# Tuning a minibinder against a DUF2141 protein

The starting design is a helical minibinder of 94 residues that sits mainly on loops of its target, a DUF2141 domain-containing protein from Acetobacteraceae. Nothing is measured here: all structures and effects on binding are computed predictions.

Target: MIHDRSRLAGLLAFAATSLFCLGAPARGASLTTTIENVPDAKGTIRIALCRKDEFLKRSCDYRTELPATPPKTVATFPDVKPGIYAVQVFQDRNGNGKLDRSFIGMPTEPVGFSRNPVLRFGPPDFAQCAMQVTPAGGAISLRLITR

Starting design: DEELEEEEREKLIRIVIDTLRRLAKELGVDLEKVEEKIEYYLKRLKLNTANDLVNFYKEVVENAFGDKGQLALYMSPEKFKKFLFKKLEEEEKQ

Backbone model:
């Protein structure tokens, strides 16, 4: 004999809920690099995206390596902090992780740089290779210098 | 950048020429064109200092090697000078 007919007149308290939009963490820019004039499928394409103080050193923060695919090899850097960079590339044909050189220091493997600088005697200056990565990201292409 | 002794100068010029010929063969560059530019610049450039010889190498590569000359200009001028004097030292020991 329990019958409970309760009409609850609820007190409608509208709690003002401050909805903080928790934005996803800002991601870096996506940069797609197209490496042209790849002569053959031997080894890997090693690509580095280098700040000025990293350029021509082994310390670039953004590095990738993928199988060499002739005549073009395409790689994406998915999370690049916007800024000024140079791209340096070589085809590591024997997998030793180093740019192989002849008796005079001439590269014996294909090499390339962003903006395709004309070499005048020595590696290019950073300024010749420099490009901007914006928050919108982008794409660049460069051509390997081959034998 | 000091003037080379005459005997040293003559040997280093020959070393530069021999290097250019070897690179032309290795890169598949037209050797006749390379020989033409070697002769042209031998007659026209100063060849008195190590830096003059570096410039002689550069001029021949830029004007005779086409796009393949870009690999032959990759090393620094300082490394190229070091190579020249190392090669001279090796030849004098033989």
């Amino acid at each position: 004999m329990i019958h409970d007919r309760s009409r609850l007149a609820g007190l409608l308290a509208f709690a003002a809920t401050s909805l903080f939009c928790l934005g996803a963490p800002a991601r870096g820019a996506s940069l797609t690099t197209t490496i042209e004039n790849v002569p053959d499928a031997k080894g890997t394409i090693r690509i580095a995206l280098c700040r000025k103080d990293e350029f021509l050193k082994r310390s670039c923060d953004y590095r990738t390596e993928l199988p060499a695919t002739p005549p073009k090899t395409v790689a994406t850097f998915p999370d690049v902090k916007p800024g000024i960079y140079a791209v340096q590339v070589f085809q590591d044909r024997n997998g030793n992780g180093k740019l192989d050189r002849s008796f005079i220091g001439m590269p014996t493997e294909p090499v390339g740089f962003s903006r395709n600088p004309v070499l005048r005697f020595g590696p290019p200056d950073f300024a010749q290779c420099a490009m901007q990565v914006t928050p919108a990201g982008g794409a660049i292409s460069l051509r390997l210098i081959t034998r | 950048d000091e003037e080379l002794e005459e005997e040293e100068r003559e040997k280093l010029i020959r070393i530069v020429i021999d290097t250019l010929r070897r690179l032309a063969k290795e890169l598949g560059v037209d050797l006749e064109k390379v020989e033409e530019k070697i002769e042209y610049y031998l007659k026209r450039l100063k060849l008195n200092t190590a830096n003059d010889l570096v410039n002689f190498y550069k001029e021949v590569v830029e004007n005779a090697f086409g796009d393949k000359g870009q690999l032959a200009l990759y090393m620094s001028p300082e490394k190229f000078k070091k190579f020249l004097f190392k090669k001279l030292e090796e030849e004098e020991k033989q």

On binder helix 4, Leu71 and Tyr74 pack into a largely nonpolar surface around target Pro107. The backbones of binder Leu73 and Met75 hydrogen-bond to target Gly122. Helices 1 and 5 meet target Phe103 and Ile104, while helix 3 lies against target Phe121.

Each step alters the template, meaning the best design so far. Residues belong to the binder unless marked as the target's.

## Step 1

Q: What comes of leucine 27 to glutamate, glutamine 70 to arginine, leucine 73 to tyrosine and tyrosine 74 to valine?

A: Predicted binding is greatly reduced, and the template stays. No reliable pose emerges, but valine probably cannot fill the space Tyr74 occupies, and Glu27 would put a charge against nonpolar target Met106.

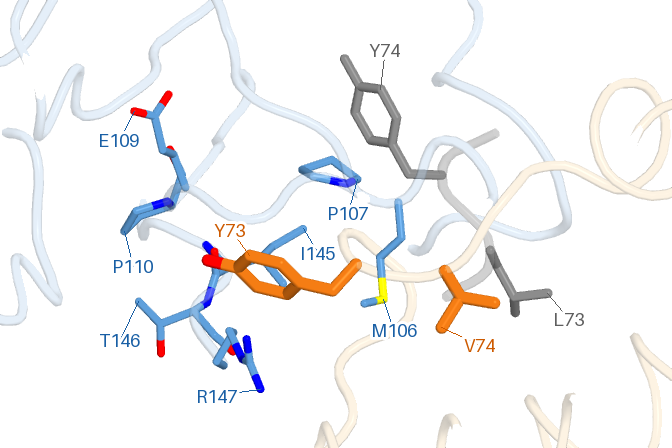
Leucine 73 to tyrosine and tyrosine 74 to valine are overlaid on the earlier pose, with old side chains gray, new ones orange and target residues, including Pro107 and Ile145, blue. Only one of the repeated predictions is pictured each time, with dashes for its possible hydrogen bonds; only those that persist from model to model count as bonds in the text.

## Step 2

Q: How do leucine 23 to valine, lysine 68 to leucine, leucine 73 to valine and phenylalanine 80 to tyrosine fare?

A: They are predicted to be deleterious and are dropped. Each position keeps its partners, but Leu71 loses target Thr146 and Arg147, and Tyr74 loses target Val111, suggesting that helix 4 sits less snugly.

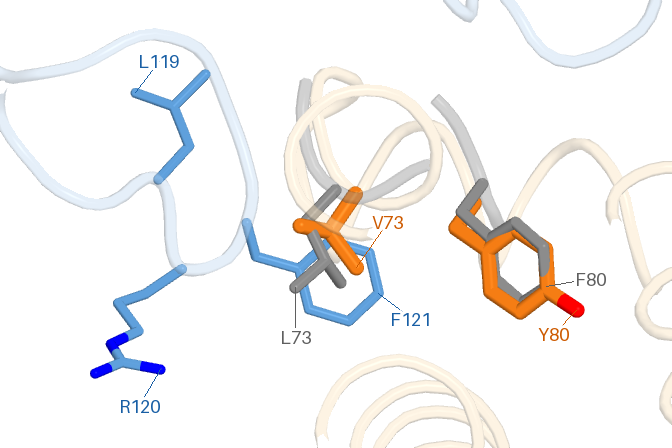
Leucine 73 to valine and phenylalanine 80 to tyrosine appear with target Leu119, Arg120 and Phe121.

## Step 3

Q: What about valine 16 to serine with leucine 42 to lysine?

A: Predicted binding is improved, and this becomes the template. Neither position steadily touches the target before or after. Elsewhere, Glu62 gains a salt bridge to target Arg120, but the contacts do not explain how these more polar side chains help.

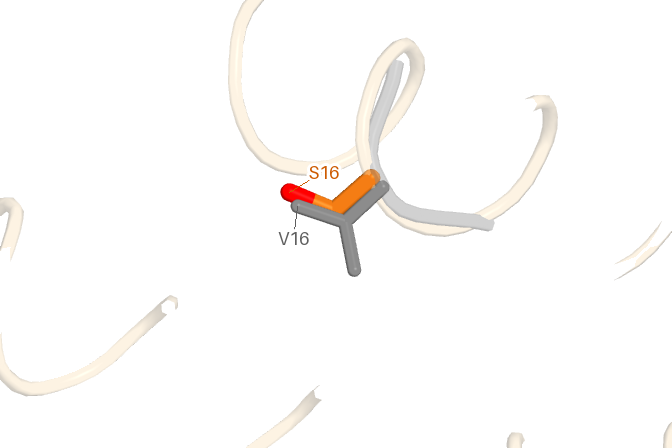
Valine 16 to serine has no target residue close enough to draw.

## Step 4

Q: What follows from glutamate 26 to leucine, leucine 27 to phenylalanine, lysine 68 to glutamine and leucine 71 to glutamate?

A: The set is predicted to be strongly deleterious and is discarded. Leu71 packs against target Met106, Pro107, Ile145, Thr146 and Arg147, whereas Glu71 makes only a salt bridge to that arginine, probably a poor trade. Val54 and Tyr57 also lose target Phe121.

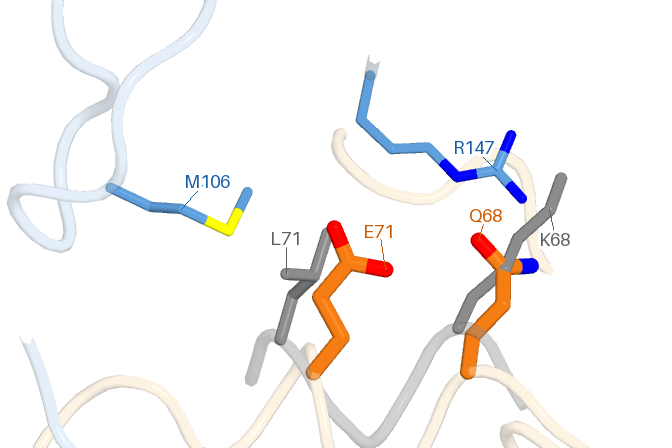
Leucine 71 to glutamate and lysine 68 to glutamine appear with target Met106 and Arg147, the old binder overlaid on the new pose.

## Step 5

Q: How do threonine 19 to alanine, valine 54 to alanine, lysine 58 to arginine and methionine 75 to valine fare?

A: They are predicted to be beneficial, and all join the template. Val75 trades target Phe121 for target Met106 while keeping target Ile104 and the backbone bond to target Gly122. Ala19 still meets target Phe103, and Ala54 and Arg58 still meet target Phe121. Compact side chains may let these loops settle closer, though no substitution can be credited alone.

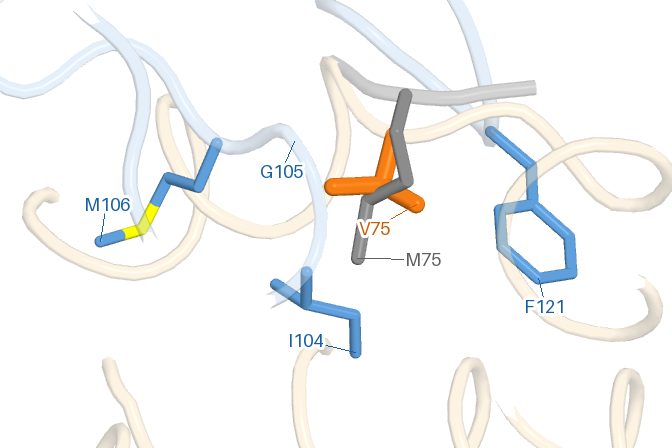
Methionine 75 to valine is shown with target Ile104, Gly105, Met106 and Phe121.

## Step 6

Q: What happens with glutamate 26 to tryptophan, tyrosine 57 to glutamate, tyrosine 74 to tryptophan and phenylalanine 83 to leucine?

A: Predicted binding is sharply reduced, so the template stands. The binder cannot be placed with confidence. Glu57 would offer charge where a ring covers target Ile104 and Phe121, and the tryptophans may crowd the interface.

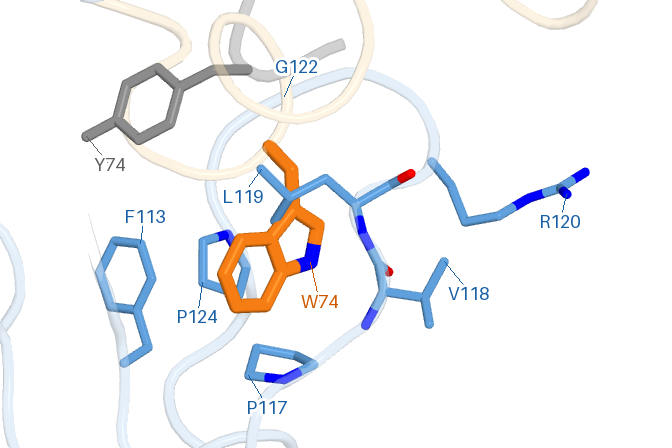
Tyrosine 74 to tryptophan is overlaid on the earlier pose near target Phe113 and Leu119.

## Step 7

Q: What about alanine 72 to histidine with phenylalanine 83 to glutamine?

A: This pair is predicted to be highly deleterious and is dropped. With no dependable pose, either could be responsible: Gln83 removes a ring from target Phe103 and Ile104, and His72 adds bulk where alanine grazes target Met106.

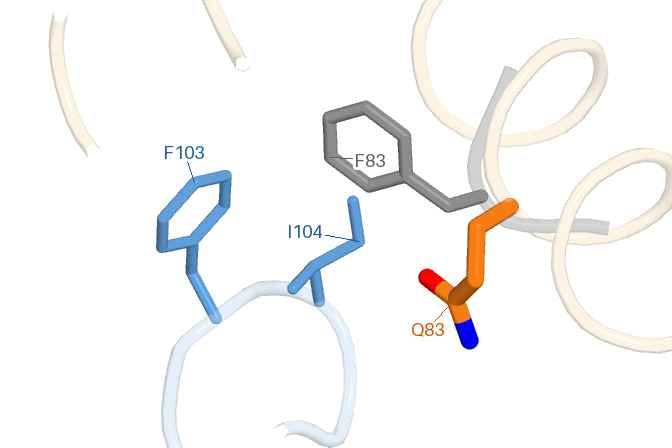
Phenylalanine 83 to glutamine is overlaid on the earlier pose beside target Phe103 and Ile104.

## Step 8

Q: What comes of serine 16 to valine, alanine 54 to valine, glutamine 70 to lysine and leucine 73 to asparagine?

A: Predicted binding is greatly reduced, and the template stays. Lys70 touches target Ile145 but lacks glutamine's hydrogen bond to the backbone of target Leu119. Asn73 keeps leucine's contacts, yet Val75 loses its bond to target Gly122. A weaker hydrogen-bond network may be the cause, although two earlier substitutions are also reversed.

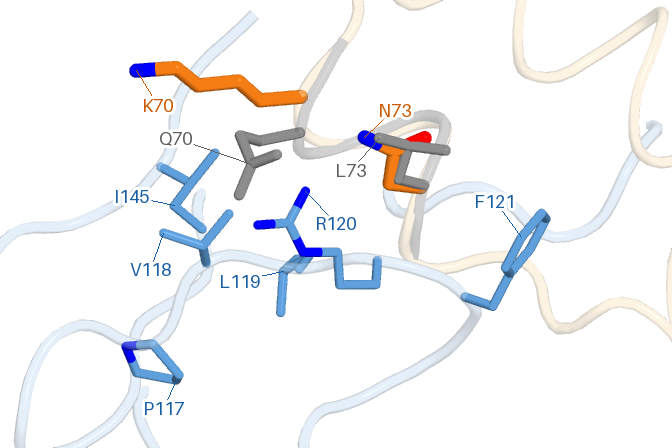
Leucine 73 to asparagine and glutamine 70 to lysine appear with target Leu119, Arg120 and Ile145.

## Step 9

Q: How do leucine 23 to glutamine, asparagine 55 to aspartate, leucine 71 to aspartate and tyrosine 74 to glycine fare?

A: They are predicted to be severely deleterious, and none is kept. The pose becomes uncertain, plausibly because nonpolar cover is stripped from target Ile104, Met106, Pro107 and Phe113. Glycine may also loosen helix 4.

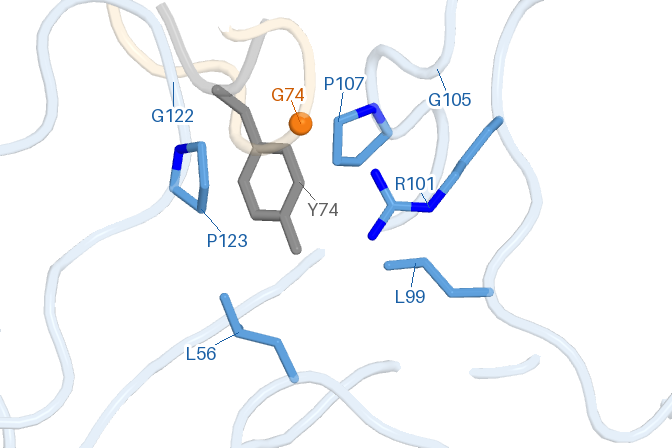
Tyrosine 74 to glycine is shown with target Leu99, Pro107 and Pro123.

## Step 10

Q: What follows from arginine 22 to asparagine, glutamine 70 to lysine, alanine 72 to isoleucine and leucine 73 to glutamate?

A: A large reduction in predicted binding leaves the template in place. No trustworthy complex emerges. Lys70 may again forfeit the bond to target Leu119, and the shorter Asn22 may not reach target Phe103.

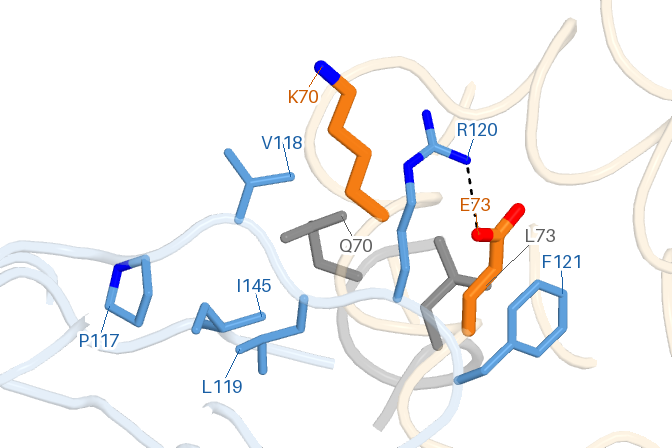
Leucine 73 to glutamate and glutamine 70 to lysine appear with target Leu119 and Arg120.

## Step 11

Q: What happens with leucine 23 to glutamine, tyrosine 57 to leucine, glutamate 62 to lysine and proline 77 to isoleucine?

A: Predicted binding is much reduced, and the set is discarded. The placement is unresolved, but Gln23 would bring a polar group against target Phe103, Ile104 and Met106, and Lys62 could repel target Arg120.

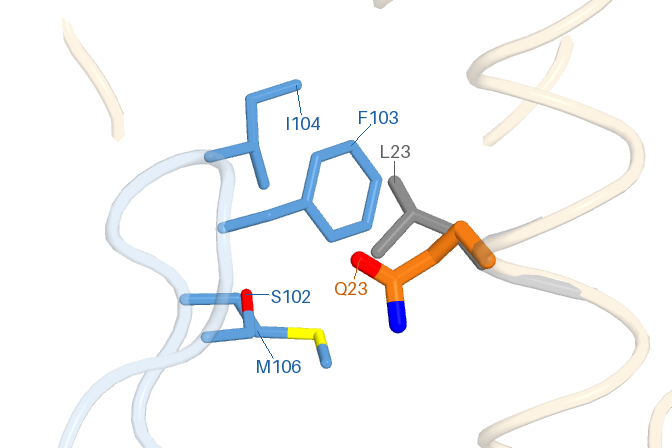
Leucine 23 to glutamine is overlaid on the earlier pose near target Phe103, Ile104 and Met106.

## Step 12

Q: What about arginine 58 to tyrosine, leucine 71 to methionine, leucine 73 to tyrosine and tyrosine 74 to lysine?

A: The combination is predicted to be strongly deleterious, so the template stands. There is no reliable pose. One likely cost is putting lysine's charge where a ring packs against target Pro107, Phe113, Leu119 and Pro123.

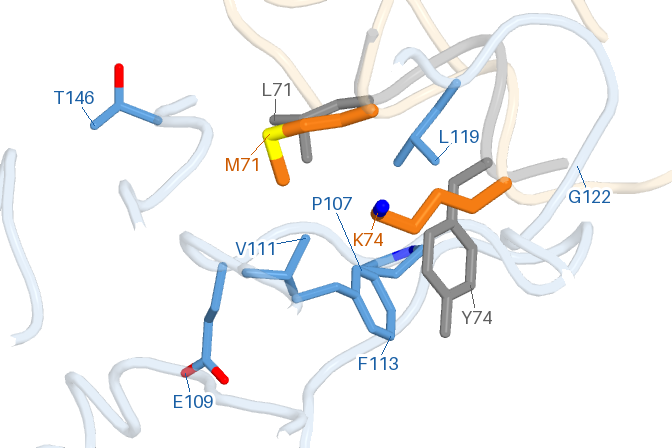
Leucine 71 to methionine and tyrosine 74 to lysine appear with target Pro107, Phe113 and Leu119.

## Step 13

Q: How do arginine 22 to lysine, glutamate 26 to alanine, alanine 54 to phenylalanine and serine 76 to alanine fare?

A: Predicted binding is sharply reduced, and they are dropped. Ala26 loses target Phe103 and Arg147, and the bulky Phe54 only brushes target Phe121. Gln70 gives up its bond to target Leu119 and, with Leu71, makes backbone bonds to target Arg147, suggesting that helix 4 shifts.

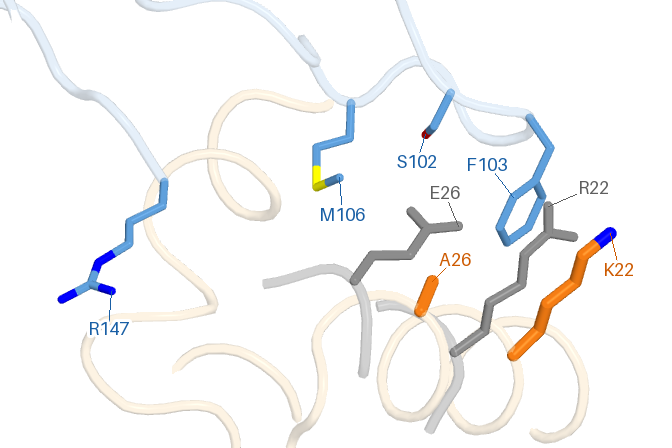
Glutamate 26 to alanine and arginine 22 to lysine appear with target Phe103 and Arg147.

## Step 14

Q: What comes of alanine 19 to valine, arginine 22 to glutamine, tyrosine 74 to tryptophan and phenylalanine 83 to lysine?

A: The set is predicted to be deleterious and is not kept. Trp74 retains tyrosine's partners and adds target Leu99 and Val111, so a larger ring can fit. The cost may lie at target Phe103, which keeps contact with Lys83 but loses binder positions 19, 22, 23 and 26.

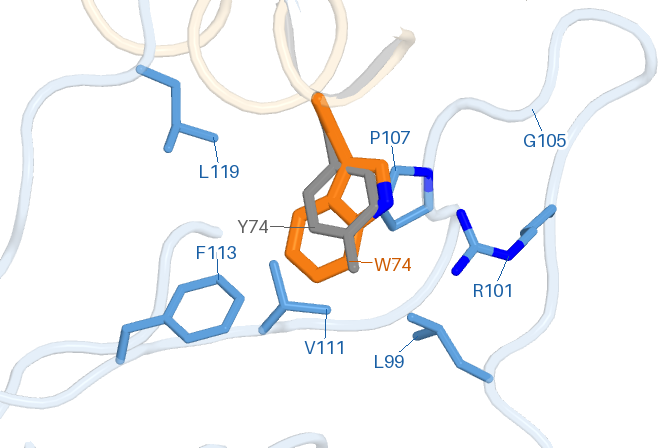
Tyrosine 74 to tryptophan is shown with target Leu99, Pro107, Val111 and Phe113.

## Step 15

Q: What follows from glutamine 70 to glutamate, leucine 73 to phenylalanine, tyrosine 74 to alanine and proline 77 to phenylalanine?

A: Predicted binding is greatly reduced, and the template stays. The pose is in doubt, but Ala74 would leave the ring's pocket largely empty, and Glu70 lacks the amide that can donate a hydrogen bond to target Leu119.

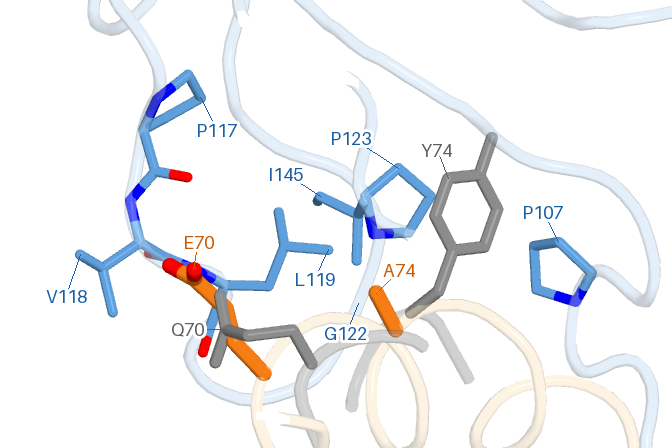
Tyrosine 74 to alanine and glutamine 70 to glutamate are overlaid on the earlier pose near target Pro107 and Leu119.

## Step 16

Q: What happens with glutamate 26 to leucine, alanine 54 to leucine, leucine 71 to isoleucine and phenylalanine 83 to tyrosine?

A: Predicted binding is reduced, so these are dropped. Leu26 loses target Phe103 and Ile71 loses target Arg147, but most contacts persist and others form, leaving the cause unclear.

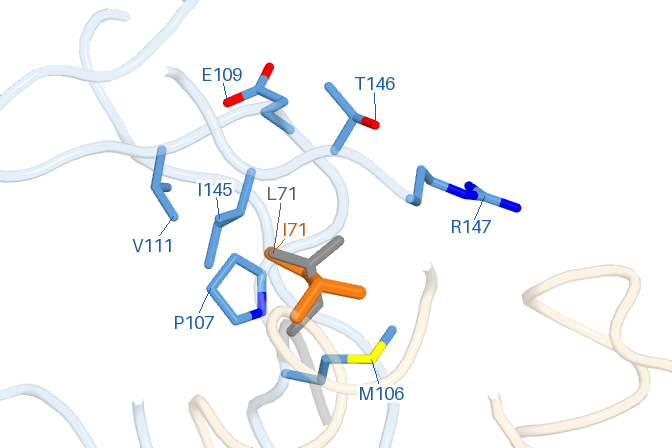
Leucine 71 to isoleucine is shown with target Met106, Pro107, Ile145 and Arg147.

## Step 17

Q: What about alanine 19 to tryptophan with leucine 71 to phenylalanine?

A: The pair is predicted to be highly deleterious and is discarded. Phe71 keeps leucine's partners and adds target Glu109. Trp19 meets target Ile104 instead of target Phe103, while Leu23 loses both and Arg22 loses the latter. The large ring may be wedging helix 1 away.

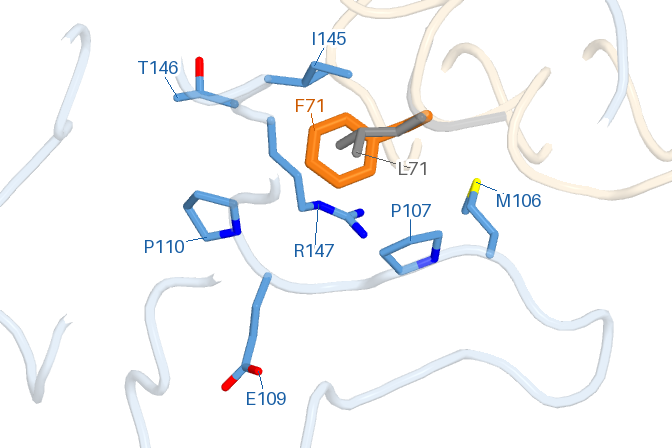
Leucine 71 to phenylalanine is shown with target Met106, Pro107, Glu109 and Ile145.

## Step 18

Q: How do glycine 28 to aspartate, glutamate 62 to isoleucine, tyrosine 74 to phenylalanine and valine 75 to isoleucine fare?

A: Predicted binding is essentially unchanged, and the template stays. Phe74 and Ile75 keep the old contacts and add target Val111 and Gly105 respectively, while position 28 remains off the interface. Ile62 loses the salt bridge to target Arg120. That bridge and the tyrosine hydroxyl both seem dispensable, unless gains mask their loss.

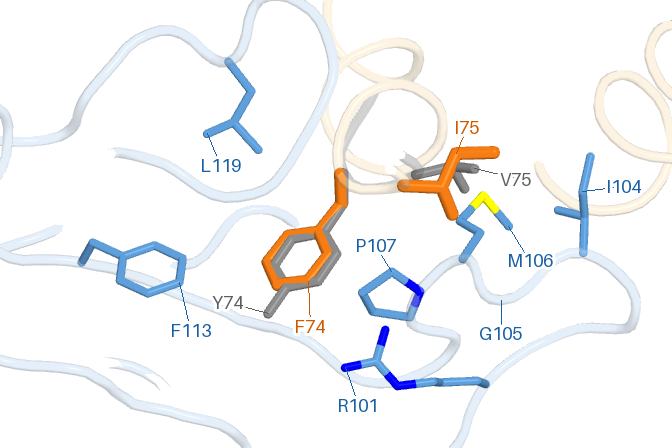
Tyrosine 74 to phenylalanine and valine 75 to isoleucine appear with target Ile104, Met106, Pro107 and Phe113.

## The best design

The best design overall comes from step 5. It carries valine 16 to serine, threonine 19 to alanine, leucine 42 to lysine, valine 54 to alanine, lysine 58 to arginine and methionine 75 to valine. Predicted binding is improved over the start, and the interface is modelled with confidence.

Final design: DEELEEEEREKLIRISIDALRRLAKELGVDLEKVEEKIEYYKKRLKLNTANDLANFYREVVENAFGDKGQLALYVSPEKFKKFLFKKLEEEEKQ

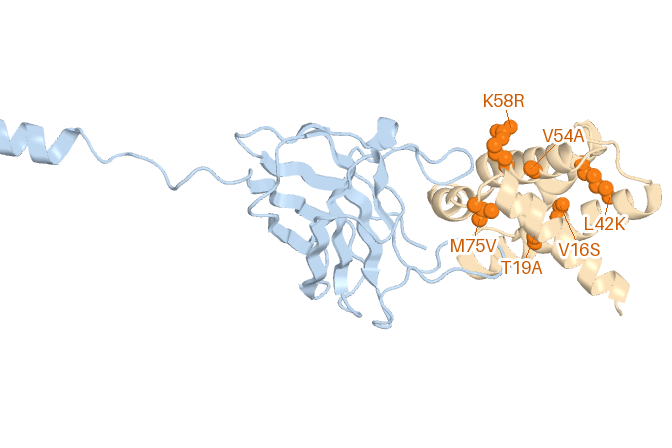
The whole complex shows the target in pale blue, the binder in pale orange and the substituted side chains as orange spheres.

## What this target wants

Because substitutions come in groups, these preferences are inferences. The predictions favor a nonpolar center: an aromatic ring at binder position 74 against target Pro107, Phe113 and Leu119, leucine at 71 against target Met106 and Ile145, and valine or isoleucine at 75. They also favor keeping the hydrogen bonds from Gln70 to target Leu119 and from the backbone at 73 and 75 to target Gly122.

Around this center, the favored designs cover target Phe103 and Ile104 with Leu23 and Phe83, flanked by Arg22 and Glu26. They hold Tyr57 against target Phe121 and keep positions 19 and 54 small. The predictions argue against charge at 71 or 74, a small residue at 74, a polar one at 23, replacing Gln70, and bulk at 19 or 54.